# Side-chain replacements in a minibinder against a Pseudomonas RimK-type ligase

A tyrosine on a helix, surrounded by leucines, marked the middle of the binding site on the target, a glutathione synthase/RimK-type ligase from Pseudomonas. Its designed partner was a 73-residue minibinder. All structures and binding effects described here were computed and would need testing at the bench.

Target sequence: MIIVERLEDWASYFPSEDLISAQDYLEKPLKATAGKRVQVINLCRSYKYLGHGYYCSLLAEARQHTVIPSVKTISELTRKSLYGLALDDLDKLLETALEDHPYDNTEGFTLTLYFGQTTLEPLKDLARQLFEAFPCPILMIEFRKRDNWHIAGIKAGALPRLRDDQQDEFAIALDGFSRKI

Starting binder: PTEEDIYNMLYIILKNMKESGTDLQRFVRLHKKHKPGFLSPDYEYEEPEDEKLIRSMDLDEAVNIALEIVLSL

This is the structural model for those sequences.
């Protein structure tokens, strides 16, 4: 089941899925799904506390469904403090991946992940581990280099803010994720 | 969002859950557990065994408790 803030956020060429608007998910009784585990992918534009996206994830958890992002993940992504992040291992992995890479000559960059996937080959393992730590369909990661590379920020992304090439990458990643669940 | 907006959203959600036969108290407990600001994520809340009986929680009671959680602190 896929929740979107508005149905227009779902491109016509995206995989055909069980799609529902956030408003309908919150207001309408859930139709029975015969004999299957319910997994919810919450693709609202925002997960801000007290927003529709926040309550969609909370309702899914109250129904004992698997949901990404969980409310725990939402809370962690809204805090700028480093506690609750396993940054030491992730920063070490980042440093190793970018050793002698062309990015080593920059001060930083931002990378968008889709279900823990990226086209940036050196960072594919890091991307998977970030998704395991922060299960969220679209993650935006800020990398900075001072003395060493480190993760400077992590936040949720949104479908309508993606460029056309990013939407294509999202669709491939979603198809791959859906087949593995 | 205004207090009235929050009340209306909680009412809609909890009414939907009651009509679906979903446990209203599970929503209220998760809503409290995940409130930003103060309850530590490391603070484990253990459910008492009797909480299964709370499926009979009145809708108006559940909405008021949920709203109070939002407005507290």

That tyrosine, target Y55, met M9, L10 and I13 from the binder's first helix and F27 and H31 from its second. Toward one edge, binder N16 hydrogen-bonded to the backbone of target Y25, L26 and K28. Each candidate was built on the baseline, meaning the best design so far, and compared with it. All replacements were in the binder.

## M17F/T22E/R26P/F27Y

M17F/T22E/R26P/F27Y gave a large predicted loss. The binder adopted a different pose, in which F17 and Y27 had no stable contacts, whereas M17 had touched target L59 and F27 had covered target Y55, L58 and A62. Binder residue 22 moved from target R63 to S75, and residue 26 from target A62 and Q64 to the area around Y54. Proline lacks the backbone NH used in helical hydrogen bonds and may have disturbed helix 2.

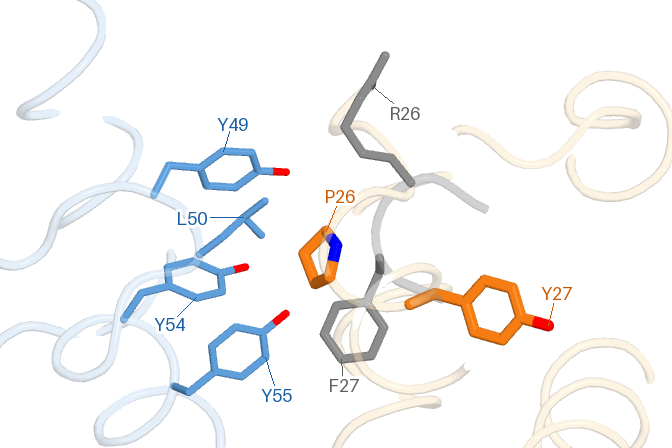
R26P/F27Y near target Y49, L50, Y54 and Y55, with the old binder laid onto the new pose, old side chains in gray, new ones in orange and target residues in blue. Each close-up shows one of several predicted models, with close polar atoms joined by dashes; the text follows the consensus of the predictions, so the two can differ.

## S20N/H31F/H34Q/P36G

S20N/H31F/H34Q/P36G was predicted to weaken binding greatly. S20 had only grazed the target, but in helix 2, H31 had hydrogen-bonded to target Y55, H34 had rested on target V71 and K72, and P36 on target Y49. The candidate could not be placed reliably, so the cause remained unclear.

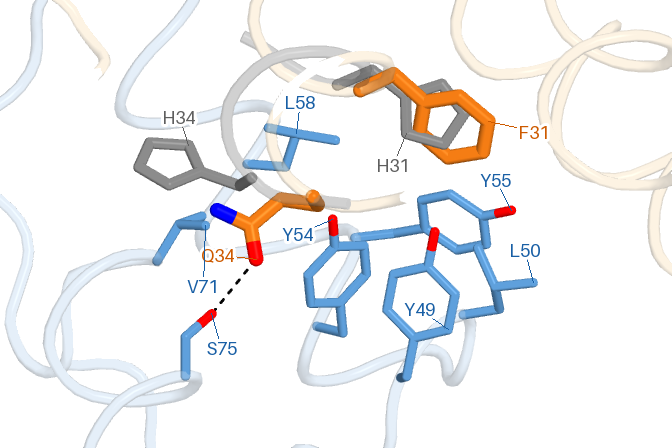
H34Q/H31F with target Y49, Y54, Y55, L58 and V71.

## I12K/S20N/T22E

I12K/S20N/T22E brought a predicted gain and became the baseline. Binder I12 in helix 1 and T22 in the following loop had lain against target E27 and R63 without complementing their charges. Now K12 formed a salt bridge with target E27, and E22 with target R63. N20 settled against target P29 and R26 gained a hydrogen bond to the backbone of target A62, although N16 lost its bond to target Y25. Charge pairing plausibly helped, but no replacement was tested alone.

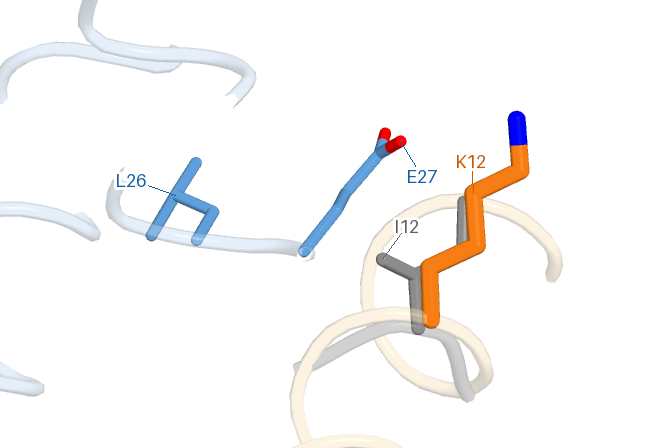
I12K beside target L26 and E27.

## M9Y/N16Q/N20I

M9Y/N16Q/N20I, all in helix 1, was expected to reduce affinity. Y9 exchanged methionine's contact with target Y55 for a hydrogen bond to target H52, and I20 touched target L30 as well as P29. Q16 reached target R63 and kept the backbone bond to target L26, but lost that to K28. Glutamine is one methylene longer than asparagine and may have fitted this stretch of backbone less well.

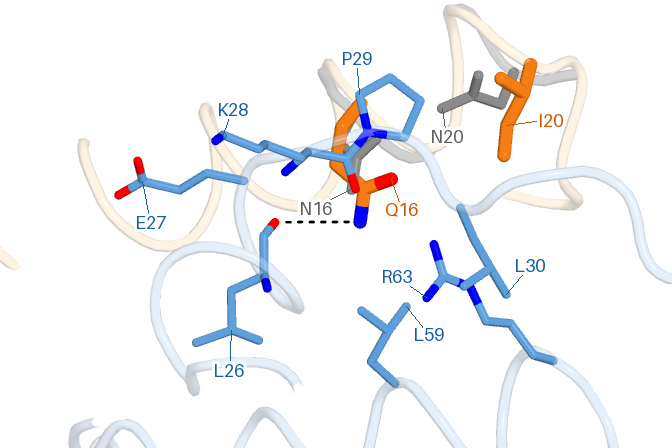
N16Q/N20I with target L26 through L30 and R63.

## L10F/K12V/N16D/F27Y

A large predicted loss followed L10F/K12V/N16D/F27Y. No dependable pose emerged, leaving only chemical inference. Valine could not keep the salt bridge to target E27, and aspartate lacked the amide with which N16 could donate hydrogen bonds to the target backbone. The other replacements enlarged side chains that had lain against target Y55.

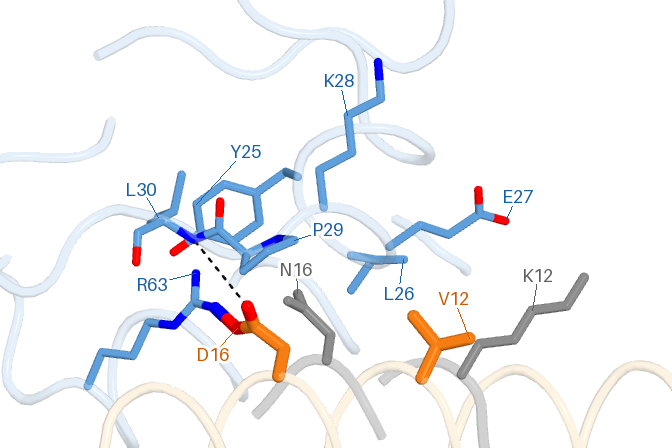
N16D/K12V alongside target Y25 through L30 and R63.

## N16D/N20F/E22L/R26K

N16D/N20F/E22L/R26K was predicted to be strongly deleterious. In the baseline, N16 had bonded to the target backbone, N20 had touched target P29, E22 had paired with target R63, and R26 had hydrogen-bonded to target A62 and Q64. The candidate's position was too uncertain to read new contacts, but disrupting these polar interactions together was a likely cost.

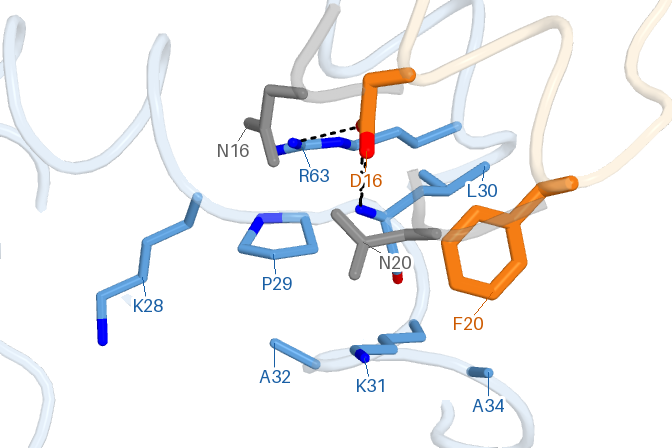
N16D/N20F near target K28, P29, L30 and R63.

## R26Y/F27Y/K35L

The helix 2 replacements R26Y/F27Y/K35L were expected to reduce affinity sharply. Y26 lost arginine's hydrogen bonds to target A62 and Q64, while residue 35 stayed peripheral. Y27 kept target L58 and A62 but lost Y55 and L59, and binder H31 also separated from target Y55. Tyrosine's hydroxyl may have been poorly accommodated on this nonpolar patch, since burying a polar group without a partner is costly.

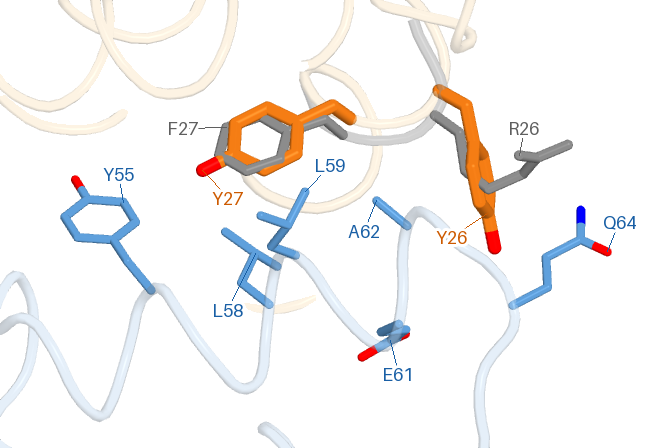
F27Y/R26Y with target Y55, L58, L59, A62 and Q64.

## L10V/N16Q/M17F/E22K

For L10V/N16Q/M17F/E22K, the result was a large predicted loss. There was no trustworthy pose to inspect. Lysine put a positive charge where E22 had paired with target R63, suggesting repulsion. The other replacements altered the size of side chains that had fitted against target Y55, L59 and the backbone around K28.

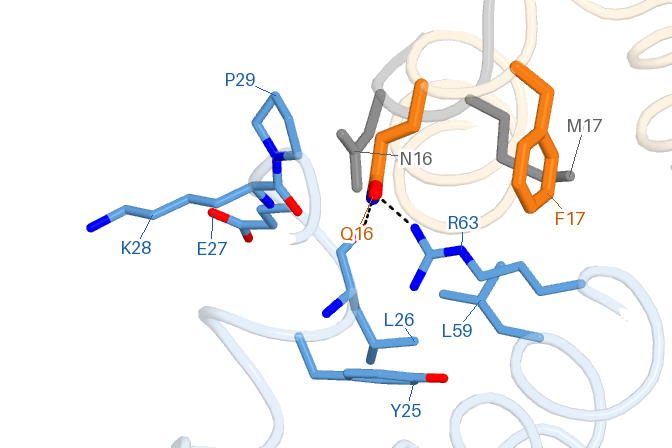
N16Q/M17F near target L26, K28, L59 and R63.

## M9Y/N16E/H34S

M9Y/N16E/H34S was predicted to weaken binding substantially. Y9 kept target Y55 and added a hydrogen bond to target H52, while S34 gave up target K72 and bonded to target Y54. E16, however, lost the backbone bonds to target L26 and K28, as expected of a carboxylate that cannot donate them. New hydrogen bonds elsewhere apparently did not compensate.

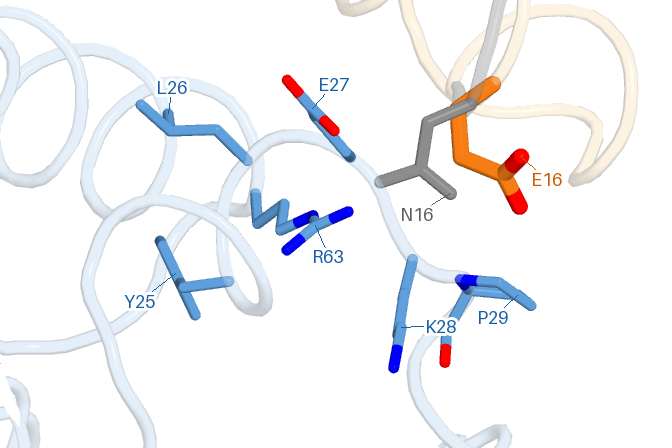
N16E beside target Y25 through P29 and R63.

## L10F/M17I/P36L

L10F/M17I/P36L was predicted to be roughly neutral, and the baseline stayed. F10 and I17 preserved the contacts with target Y55 and L59, respectively, suggesting some tolerance for other hydrophobic shapes. L36 lost proline's contact with target Y49. Elsewhere, binder H31 and H34 gained hydrogen bonds while the K12 salt bridge disappeared, so opposing effects may have cancelled.

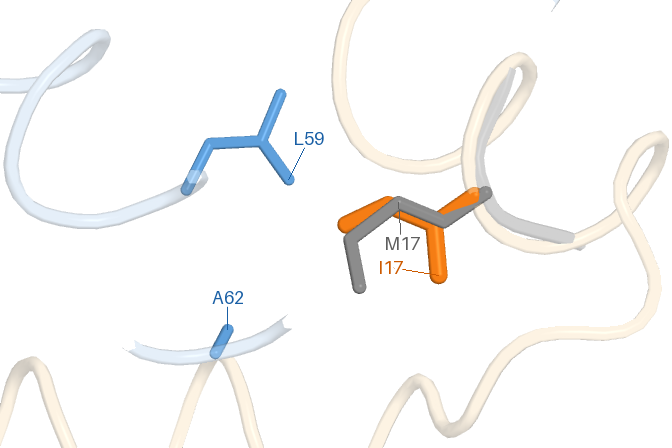
M17I with target L59 and A62.

## M9H/L10I/E22V/V70Y

M9H/L10I/E22V/V70Y produced a large predicted loss. With no reliable placement, the reasons were conjectural. Histidine added polarity and isoleucine changed the shape beside target Y55, valine removed the charge facing target R63, and tyrosine added bulk where V70 in helix 4 had touched target L50.

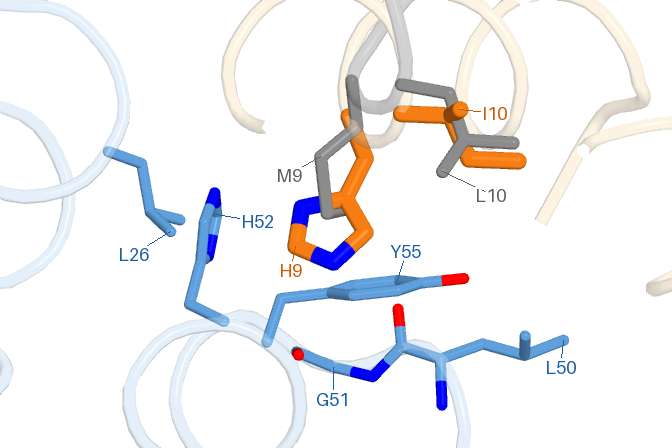
M9H/L10I near target L26, L50, H52 and Y55, with the candidate laid onto the earlier design's pose.

## F27M/L30N/P36I

F27M/L30N/P36I was expected to reduce affinity markedly. M27 retained target L58, L59 and A62 but lost Y55. The polar N30 only brushed target E61 and A62, where leucine had sat snugly, and I36 made no lasting contact in place of proline's with target Y49. Thinner nonpolar packing along helix 2 was a plausible explanation.

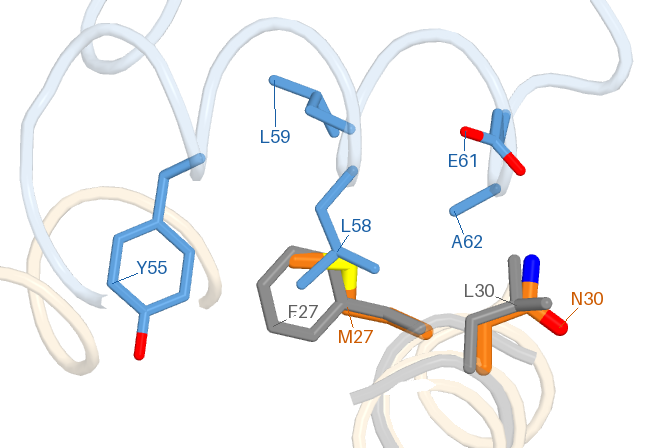
F27M/L30N with target Y55, L58, L59, E61 and A62.

## D23S/H31F/P36E/E47D

D23S/H31F/P36E/E47D was predicted to strengthen binding and was carried forward as the baseline. F31 gave up histidine's hydrogen bond to target Y55 and lay against target L50 and L58, suitable neighbours for a nonpolar ring. E36 left target Y49, and loop residues 23 and 47 still had no persistent contacts. The pose shifted: binder F38 met target Y49 and Y54, and H34 bonded to target E61, while F27 left target Y55 and V70 left target L50.

Among the new side chains only F31 steadily touched the target, but the others could have contributed to the shift. H31F had also appeared in an earlier large predicted loss, so its companions seemed to matter.

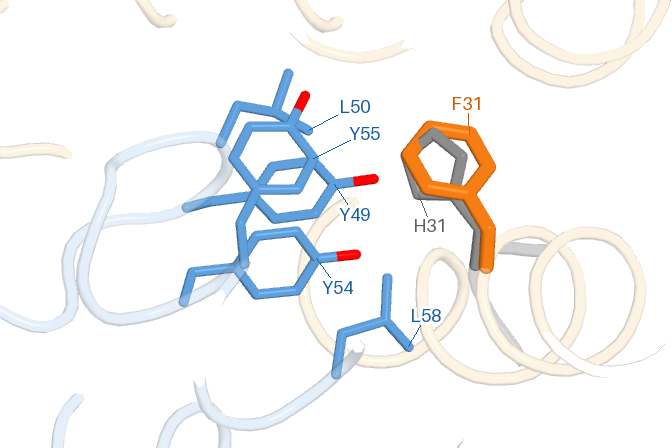
H31F among target Y49, L50, Y54, Y55 and L58.

## K12I/E22D/N64D

K12I/E22D/N64D left predicted binding about unchanged and was not retained. I12 still touched target E27 without the salt bridge, D22 preserved the pairing with target R63, and residue 64 in helix 4 remained outside the interface. The charge at binder position 12 thus looked dispensable, though new bonds from N16 and N20 to the target backbone may have offset its removal.

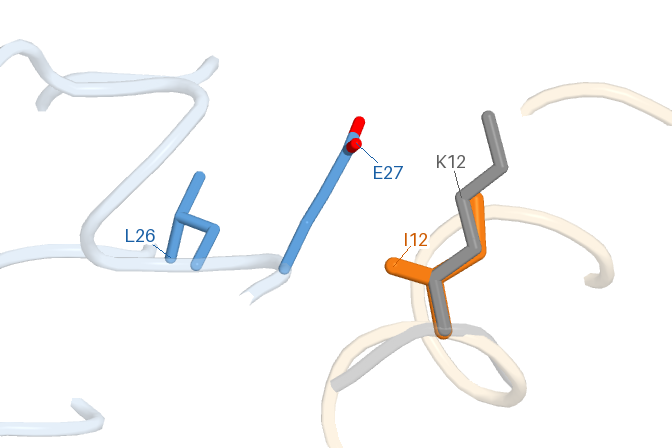
K12I next to target L26 and E27.

## M9F/L30F/F31M/S40Q

M9F/L30F/F31M/S40Q was predicted to be highly deleterious. M31 kept target L58 but lost L50, and binder I13 and H34 lost their links to target L59 and E61. Yet F9 added target H52, F30 kept leucine's partners, and Q40 in a loop engaged target R79. The contacts did not clearly explain so large an effect.

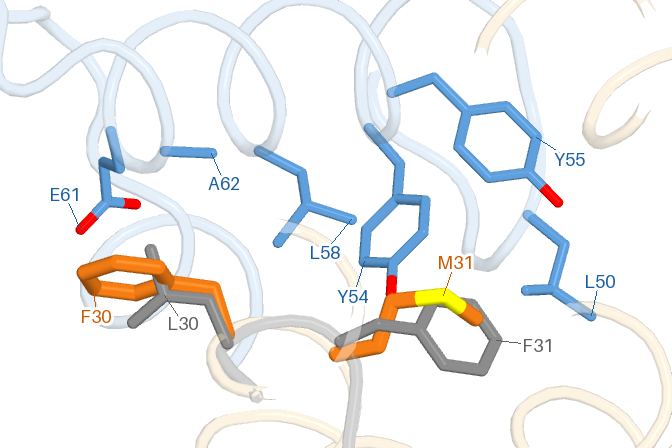
L30F/F31M with target L50, Y55, L58, E61 and A62.

## E22L/F27Y/Y43P

With E22L/F27Y/Y43P came a large predicted loss. L22 touched target R63 without a salt bridge, and Y27 again lost target L59. In the loop after helix 2, P43 gave up the tyrosine's contacts with target Y49, S75 and T78. Any of these changes could have contributed.

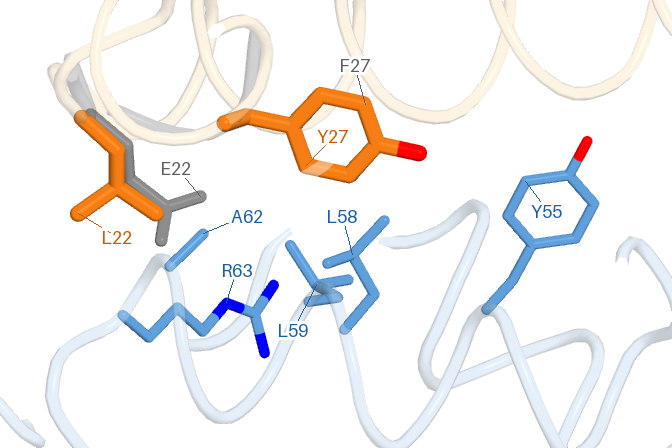
F27Y/E22L near target Y55, L58, L59, A62 and R63.

## The final design and what the target favored

The best design combined I12K/S20N/T22E with D23S/H31F/P36E/E47D, giving a large predicted gain over the start and a confidently modelled interface.

Final binder: PTEEDIYNMLYKILKNMKENGESLQRFVRLFKKHKEGFLSPDYEYEDPEDEKLIRSMDLDEAVNIALEIVLSL

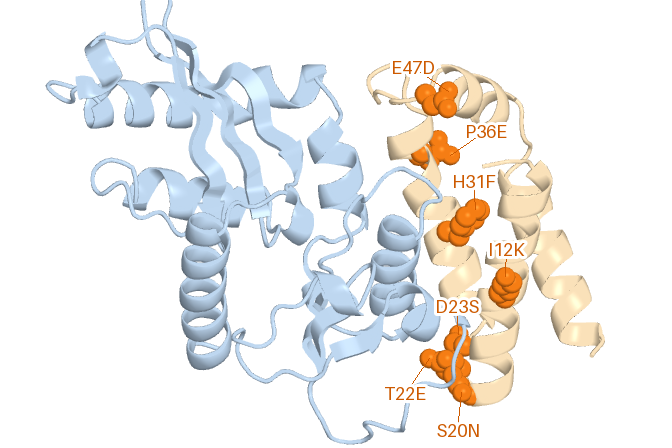
The final complex, with the target in pale blue, the binder in pale orange and side chains that differ from the start as orange spheres.

The predictions favored a nonpolar centre, with binder M9, L10, I13 and M17 over target Y55 and L59, and F27, L30 and F31 across target L50, L58 and A62. The aromatic binder residues F38 and Y43 extended this surface to target Y49 and S75. At the edge, the predictions favored asparagine at binder position 16 to bond with the target backbone, and an acidic side chain at 22 to pair with target R63. Binder positions 10, 12 and 17 appeared to allow some variation.

Because replacements always came in groups, the cautions were inferences from recurring patterns. Every candidate that put tyrosine at binder position 27, replaced N16, M9 or L30, or removed the negative charge at 22 showed a predicted loss. The predictions therefore favored avoiding those changes and keeping a close-fitting hydrophobic centre bordered by well-matched polar partners.